Biochemist: This site mixes exposed hydrocarbon with acidic and polar groups, so a binder has to cover greasy side chains without stranding the charges beside them. The target is a DUF6894 domain-containing protein from Sphingomonas sp. Leaf357.

Target sequence: MPRYFFNIHNDTLTQDYEGREFASLDAAREYAISETRILAAESVRELGHLILDHRIDILTTGHERVATIRFGDVIKIKPHEIGRKS

Starting binder, a 78-residue minibinder: SEYERLERALEEYKVALEKGRFDEGAIPELEEFIKNPLLPVSWKNFLKQIVENYKAGSSIEVIYMYVRIALREVQKAQ

Here is the predicted structure of the unmutated complex.
């Protein structure tokens, strides 16, 4: 199974030196999305902010960045519809 | 389990921080957890924040915040 590495870019750089095996890039991306949501949720809960360019980068063993999951990619903000009442 | 071991460590840090203390002896223990392949990368980021904020001389409140975050996440997973 391919091995992927997940480097976190928020208030500090957290490099993933060990990586984790996944059946495909799509599986690795699903893991990264779940982990990115945890990071974003705690930023909102504890700091009261969300920095949309904070991210997890997914790399291969060869150090090639093959995906980037940004906080802005995993959060949808939907305004309340003002004209909805009848 | 590794989750239980981490939880116990974080609980000790939390108690000390509530008394205004954080022992630098915790740093080697946190660095070992950061290298543990069984932990989710989001948790390792929270642990790294404890280490980096301690080294940067950040307030006890900031260090305490990341200890609480990590403790909440490990407790949720069990």
């Amino acid at each position: 199974m391919p091995r992927y590495f997940f480097n976190i870019h928020n208030d500090t750089l957290t490099q993933d030196y060990e990586g984790r095996e996944f059946a495909s890039l799509d599986a690795a991306r699903e893991y990264a999305i779940s982990e990115t949501r945890i990071l974003a949720a705690e930023s909102v809960r504890e700091l009261g902010h969300l920095i949309l360019d904070h991210r997890i980068d997914i790399l291969t063993t060869g150090h090639e960045r093959v995906a980037t999951i940004r906080f802005g990619d995993v959060i949808k903000i939907k305004p309340h519809e003002i004209g909805r009442k009848s | 389990s590794e989750y239980e071991r981490l939880e116990r460590a974080l609980e000790e840090y939390k108690v000390a921080l509530e008394k205004g203390r954080f022992d630098e002896g915790a740093i080697p223990e946190l660095e070992e957890f950061i290298k543990n392949p069984l932990l989710p990368v989001s948790w390792k980021n929270f642990l790294k924040q404890i280490v980096e904020n301690y080294k940067a001389g950040s307030s006890i409140e900031v260090i305490y915040m990341y200890v609480r975050i990590a403790l909440r996440e490990v407790q949720k997973a069990q």

Structural biologist: The structures and the effects on binding are all computed, and none is measured. The binder's third and fourth helices lie against a target helix and the neighbouring strand and loops. Each substitution is made in the binder, on the running best.

Biochemist: If the binder carries Arg68 to Leu, does binding get stronger?

Structural biologist: No, predicted binding stays about the same. Arg68, on the fourth helix, forms a salt bridge with the target's Glu46, while leucine finds no steady partner. That bridge appears dispensable, and the starting design remains the running best.

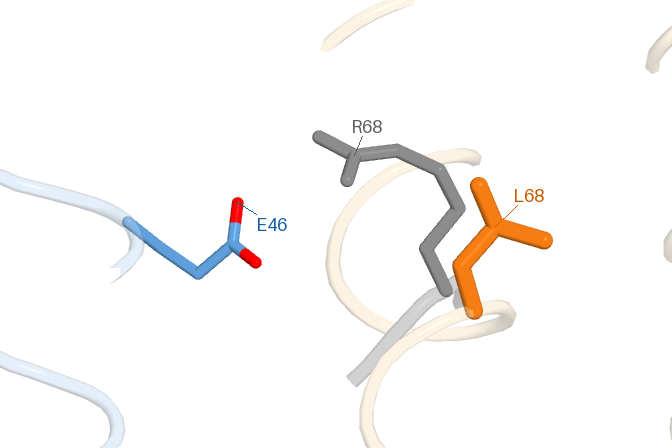
Arg68 to Leu beside target Glu46, with the old side chain gray, the new one orange and target residues blue. Throughout, dashed lines are the polar contacts of just the one model drawn; the discussion ignores those that don't recur across predictions.

Biochemist: How is binding affected by Ser42 to Gly?

Structural biologist: Very negatively, in the prediction. Ser42, on the third helix, hydrogen bonds to the target's Glu35 through side chain and backbone, and nestles against its Ile38 and Leu39. With glycine, no reliable binding arrangement emerges, plausibly because the hydroxyl is gone and the helix is floppier.

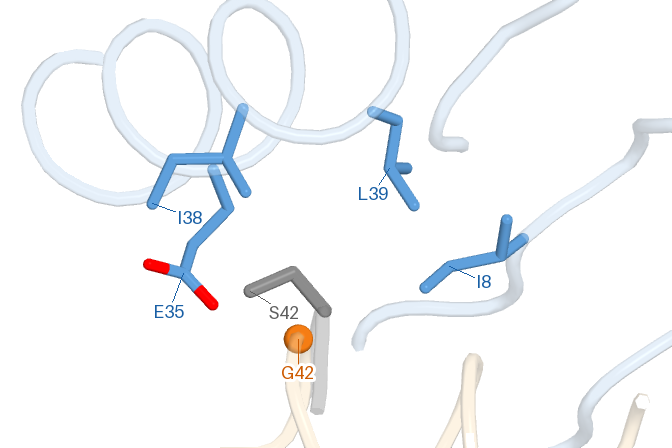
Ser42 to Gly, overlaid on the earlier pose, with target Ile8, Glu35, Ile38 and Leu39.

Biochemist: Is the Leu38 to Asp variant an improvement over the running best?

Structural biologist: Yes, a predicted improvement, and it becomes the running best. Leu38 sits in a loop without lasting target contact, and aspartate just grazes the target's Arg20. Charge attraction may help, though so light a touch proves little.

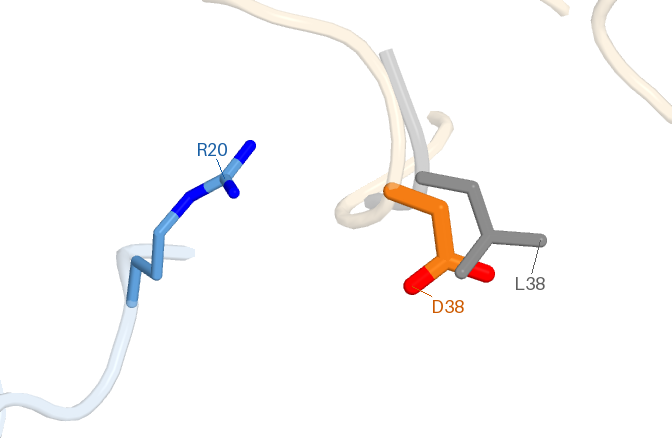
Leu38 to Asp near target Arg20.

Biochemist: Would Phe46 to Gly strengthen binding?

Structural biologist: No, it is expected to weaken greatly. This third-helix ring rests on the target's Ile38, Leu39 and Glu42. Glycine leaves the binder's placement uncertain, probably because that hydrophobic cover disappears.

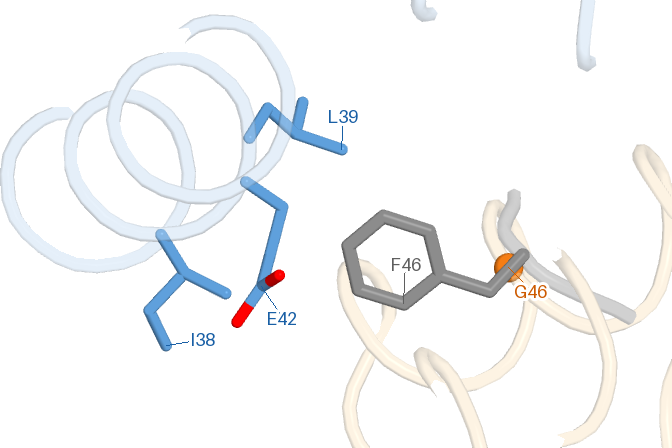
Phe46 to Gly, overlaid on the earlier pose, with target Ile38, Leu39 and Glu42.

Biochemist: What does Ile69 to Tyr do to binding?

Structural biologist: It does severe harm in the model. Both residues lie against the target's Glu42 and Glu46 from the fourth helix, and the binder's Lys48 even gains contact with target Thr14. The ring may be too bulky, but the contacts don't explain the loss.

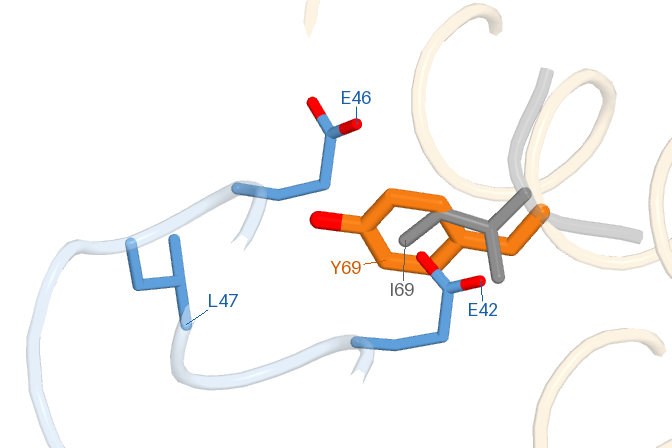
Ile69 to Tyr with target Glu42, Glu46 and Leu47.

Biochemist: Does Asn45 to Ile improve on the running best?

Structural biologist: No, it's a large predicted step backward. From the third helix, Asn45 touches the target's Ile8 and Leu39 while hydrogen bonding to its Asn10 and Thr14. Isoleucine cannot make those side-chain bonds, which may be why no dependable complex forms.

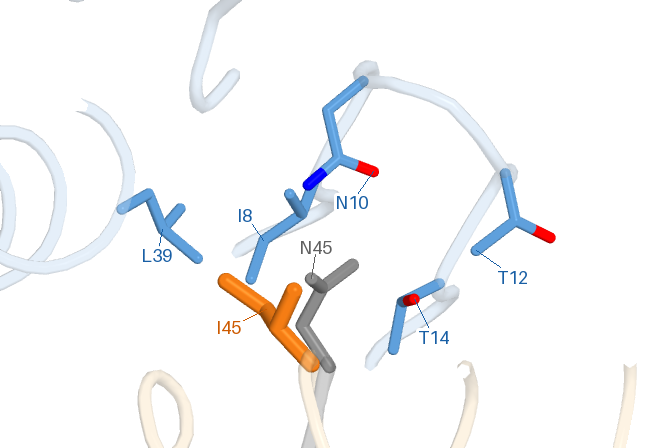
Asn45 to Ile, overlaid on the earlier pose, with target Ile8, Asn10, Thr12, Thr14 and Leu39.

Biochemist: With Ser42 to Trp, Asn45 to Ser and Glu73 to Val together, is binding stronger?

Structural biologist: No, it is computed to be far weaker. Tryptophan spreads over the target's Phe6, Ile8, Tyr31 and Ile56 and hydrogen bonds to Tyr31, but serine's bonds to Glu35 vanish. Ser45 lacks asparagine's hydrogen bonds, and position 73, on the fourth helix, shifts from target Ile38 to Glu42. Broader contact apparently can't replace the polar anchors, though no single substitution can be blamed.

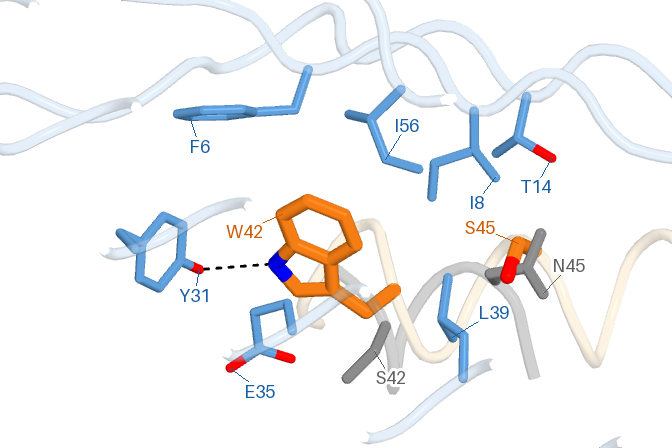
Ser42 to Trp and Asn45 to Ser with target Phe6, Ile8, Thr14, Tyr31, Glu35, Leu39 and Ile56.

Biochemist: How does binding respond to Met65 to Asn?

Structural biologist: Negatively, by prediction. Met65 reaches from the fourth helix to the target's Glu46 and Leu47. Asparagine holds neither, presumably being too short and polar.

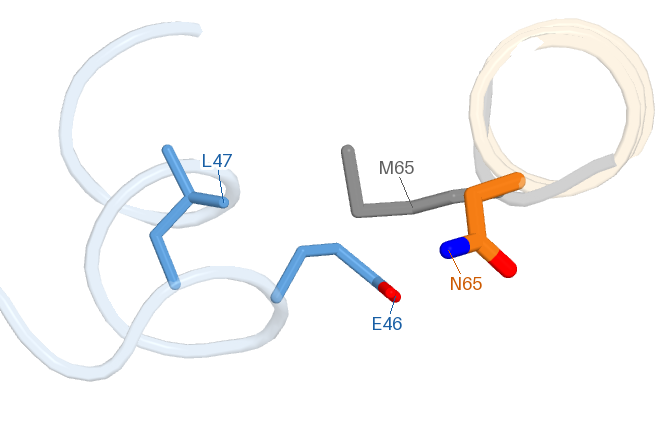
Met65 to Asn with target Glu46 and Leu47.

Biochemist: Is Ser42 to Val with Tyr66 to Asn an improvement?

Structural biologist: No, it's a major modelled setback, with no trustworthy placement. Valine lacks the hydroxyl that bonds to the target's Glu35, whereas Tyr66, on the fourth helix, only brushes target Asp11 and Leu47. I suspect position 42, but tyrosine could also support the binder's fold.

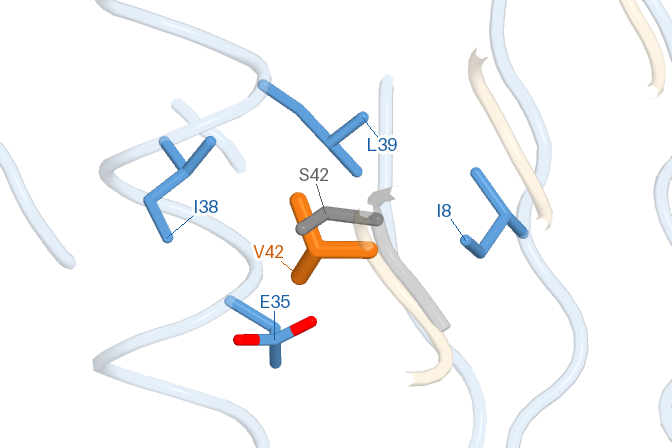
Ser42 to Val, overlaid on the earlier pose, with target Ile8, Glu35, Ile38 and Leu39.

Biochemist: If the binder carries Gln49 to Glu and Glu73 to Pro, does it bind more tightly?

Structural biologist: No, predicted binding falls sharply. Gln49, on the third helix, leans on the target's Thr12, and Glu73 on its Ile38. The variant has no convincing docked position. Proline may disrupt the helix, or the new charge at 49 may be unwelcome near an acidic surface.

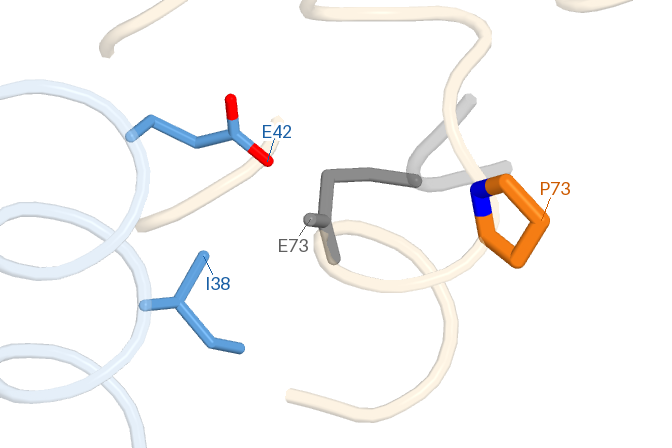
Glu73 to Pro, overlaid on the earlier pose, with target Ile38 and Glu42.

Biochemist: How is binding affected by Lys35 to Arg?

Structural biologist: Positively, in the prediction, so it joins Asp38 in the running best. Both side chains, from the second helix, only skim the target's Glu18, leaving the gain unexplained by contacts.

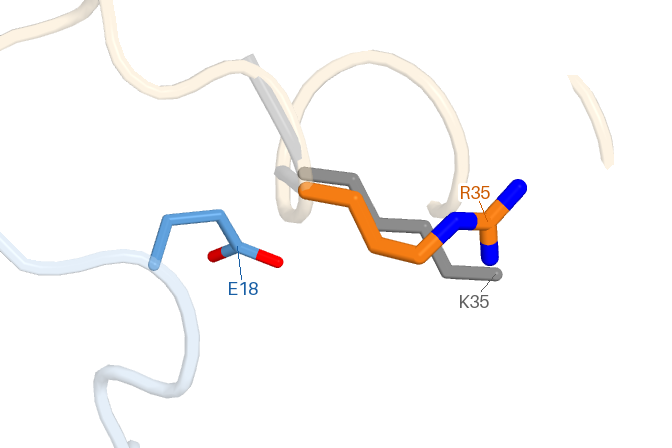
Lys35 to Arg near target Glu18.

Biochemist: Does Pro37 to Arg with Pro40 to Asn beat the running best?

Structural biologist: No, it's predicted to be far worse. Pro37 rests on the target's Glu18, and Pro40 lightly meets its Arg20, Tyr31 and Glu35. Without them the docking is unresolved, perhaps because their rigidity shapes the loop leading into the third helix.

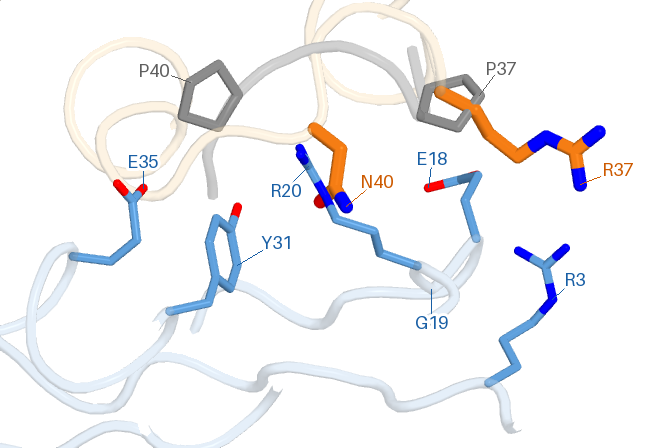
Pro37 to Arg and Pro40 to Asn, overlaid on the earlier pose, with target Arg3, Glu18, Gly19, Arg20, Tyr31 and Glu35.

Biochemist: Would Asn45 to His make binding stronger?

Structural biologist: No, it is expected to stay about level, so asparagine stays. Histidine keeps the hydrogen bonds to the target's Asn10 and Thr14 and the packing on Ile8 and Leu39, although some neighbouring contacts slip. Hydrogen bonding seems to be what separates it from isoleucine.

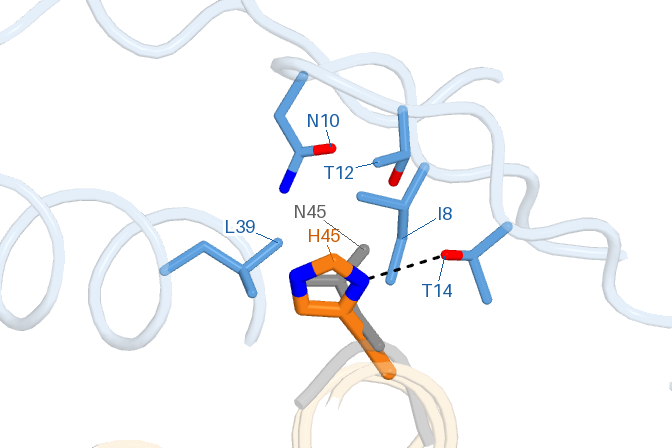
Asn45 to His with target Ile8, Asn10, Thr12, Thr14 and Leu39.

Biochemist: What is the effect of Glu52 to Asp with Glu73 to Leu?

Structural biologist: Positive, as computed, and both enter the running best. On the third helix, Asp52 turns a faint touch on the target's Thr12 into a hydrogen bond. Leu73 keeps contact with target Ile38 while removing a negative charge beside target Glu42. The binder's Lys48 also gains hydrogen bonds to target Thr12 and Leu13. Either substitution could be responsible.

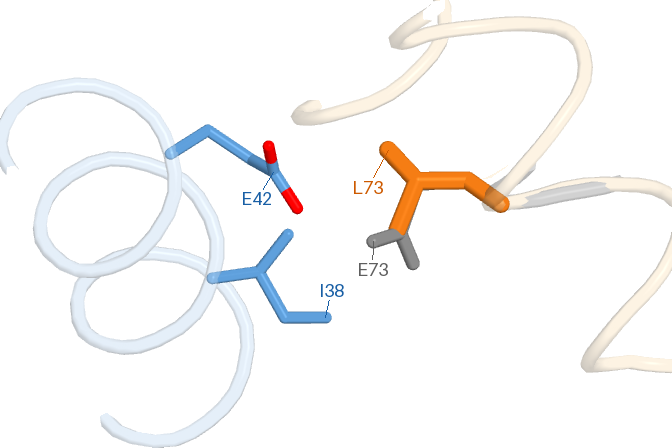
Glu73 to Leu with target Ile38 and Glu42.

Biochemist: Is the Phe46 to Tyr variant an improvement?

Structural biologist: No, it's predicted to be on par, and isn't kept. The ring still covers the target's Leu39 and Glu42 and adds a hydrogen bond to that leucine's backbone. The binder's Lys48 loses contacts with target Thr12 and Leu13, possibly offsetting it.

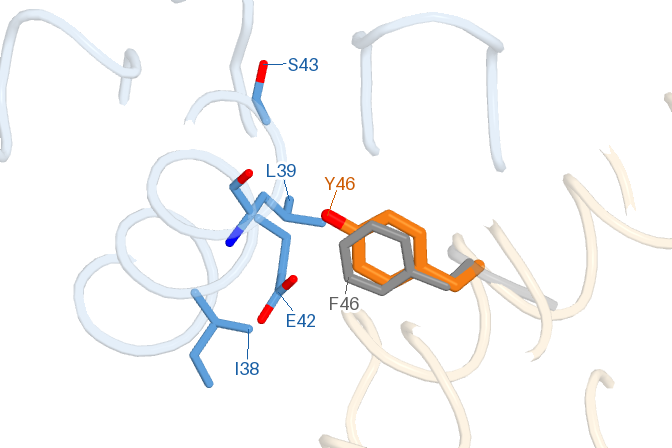
Phe46 to Tyr with target Ile38, Leu39, Glu42 and Ser43.

Biochemist: Does Asn45 to His strengthen binding now that Asp52 and Leu73 are present?

Structural biologist: No, modelled binding is again about the same, and the running best stands. Histidine preserves asparagine's bonds to the target's Asn10 and Thr14, while the binder's loop loses backbone hydrogen bonds to target Arg20.

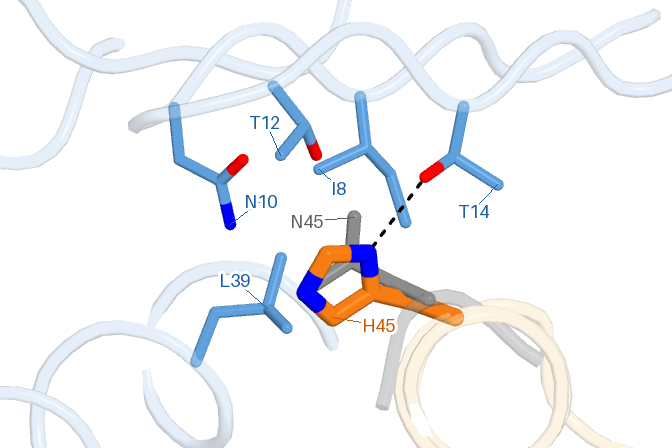
Asn45 to His in this background, with target Ile8, Asn10, Thr12, Thr14 and Leu39.

Biochemist: How is binding affected by Val41 to Lys?

Structural biologist: Very negatively, the prediction says. Val41, early in the third helix, sits among the target's Phe6, Ile8, Tyr31 and Glu35. Lysine keeps the backbone hydrogen bonds and gains a salt bridge with target Asp16, but gives up packing on Ile8 and Glu35. The bridge probably can't repay putting a charge in this largely hydrophobic pocket.

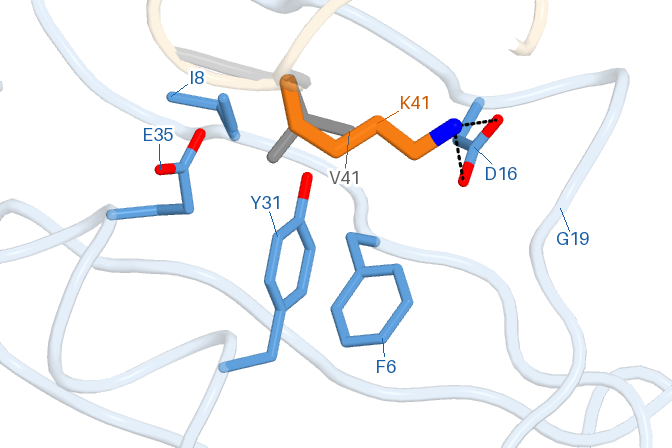
Val41 to Lys with target Phe6, Ile8, Asp16, Gly19, Tyr31 and Glu35.

Biochemist: Is combining Gln49 to Glu, Met65 to Trp and Arg72 to Lys an improvement?

Structural biologist: No, it's a big predicted step backward. Glu49 hardly reaches the target's Thr12, and Trp65 hydrogen bonds to its Glu46 but loses Leu47. On the fourth helix, Arg72 bridges target Glu42 and Glu46, whereas lysine holds only Glu42. Each loss could contribute.

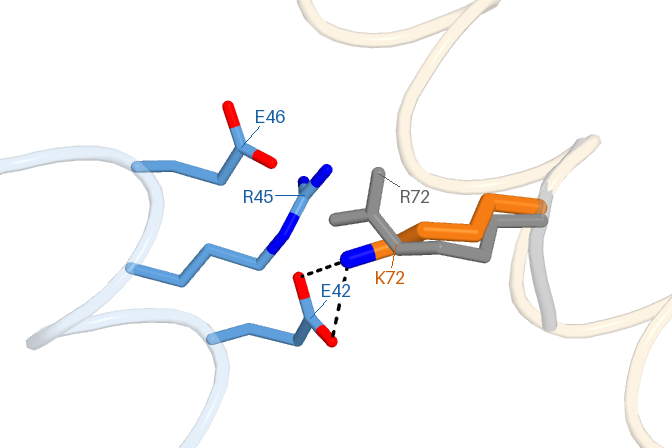
Arg72 to Lys with target Glu42, Arg45 and Glu46.

Biochemist: If the binder carries Asn45 to His, Phe46 to Tyr and Gln49 to Asn, does binding get stronger?

Structural biologist: Yes, it is predicted to, and all three are kept. His45 retains the hydrogen bonds and adds packing on the target's Thr14, Tyr46 covers its Leu39 and Glu42, and Asn49 hydrogen bonds to its Thr12, which glutamine merely touches. The first two are neutral separately, pointing to Asn49 or the combination, but Asn49 is never tried alone.

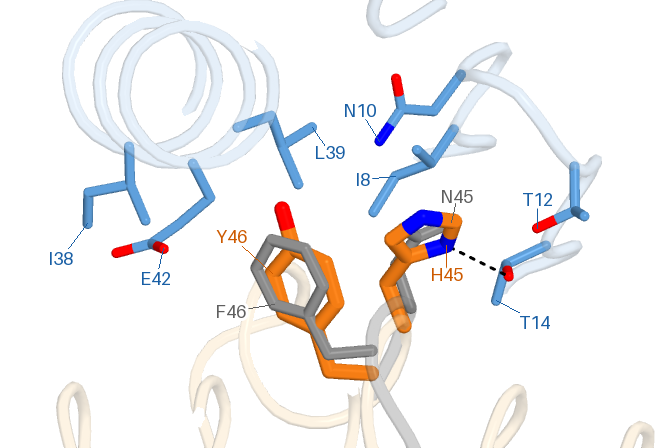
Asn45 to His and Phe46 to Tyr with target Ile8, Asn10, Thr12, Thr14, Ile38, Leu39 and Glu42.

Biochemist: Which design is best overall?

Structural biologist: That last variant, carrying Arg35, Asp38, His45, Tyr46, Asn49, Asp52 and Leu73. Its modelled interface is confident, and its predicted binding far exceeds the starting design's.

Final sequence: SEYERLERALEEYKVALEKGRFDEGAIPELEEFIRNPDLPVSWKHYLKNIVDNYKAGSSIEVIYMYVRIALRLVQKAQ

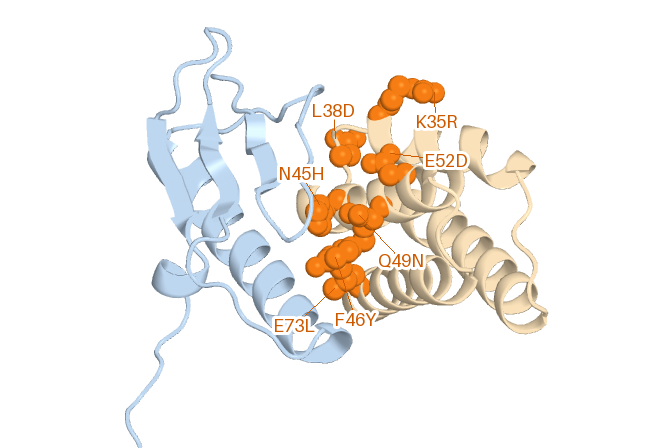
The final complex, with the target pale blue, the binder pale orange and side chains that differ from the start as orange spheres.

Biochemist: So what does this target want from a binder?

Structural biologist: The predictions favor a third helix that alternates packing with hydrogen bonding: valine at 41 against the target's Phe6, Ile8 and Tyr31, serine at 42 for its Glu35, asparagine or histidine at 45 for its Asn10 and Thr14, and an aromatic ring at 46 over its Leu39. Short polar residues at 49 and 52, near target Thr12, accompany gains, as do Arg35 and Asp38 at the binder's edge.

On the fourth helix, they favor methionine at 65 against target Leu47, isoleucine at 69, and probably arginine at 72 for target Glu42 and Glu46 and leucine at 73 on target Ile38. They argue against glycine at 42 or 46, lysine at 41, isoleucine at 45, asparagine at 65 and tyrosine at 69. Less certainly, since these come in combinations, they discourage enlarging Ser42, placing glutamate at 49 or proline at 73, and replacing the loop prolines.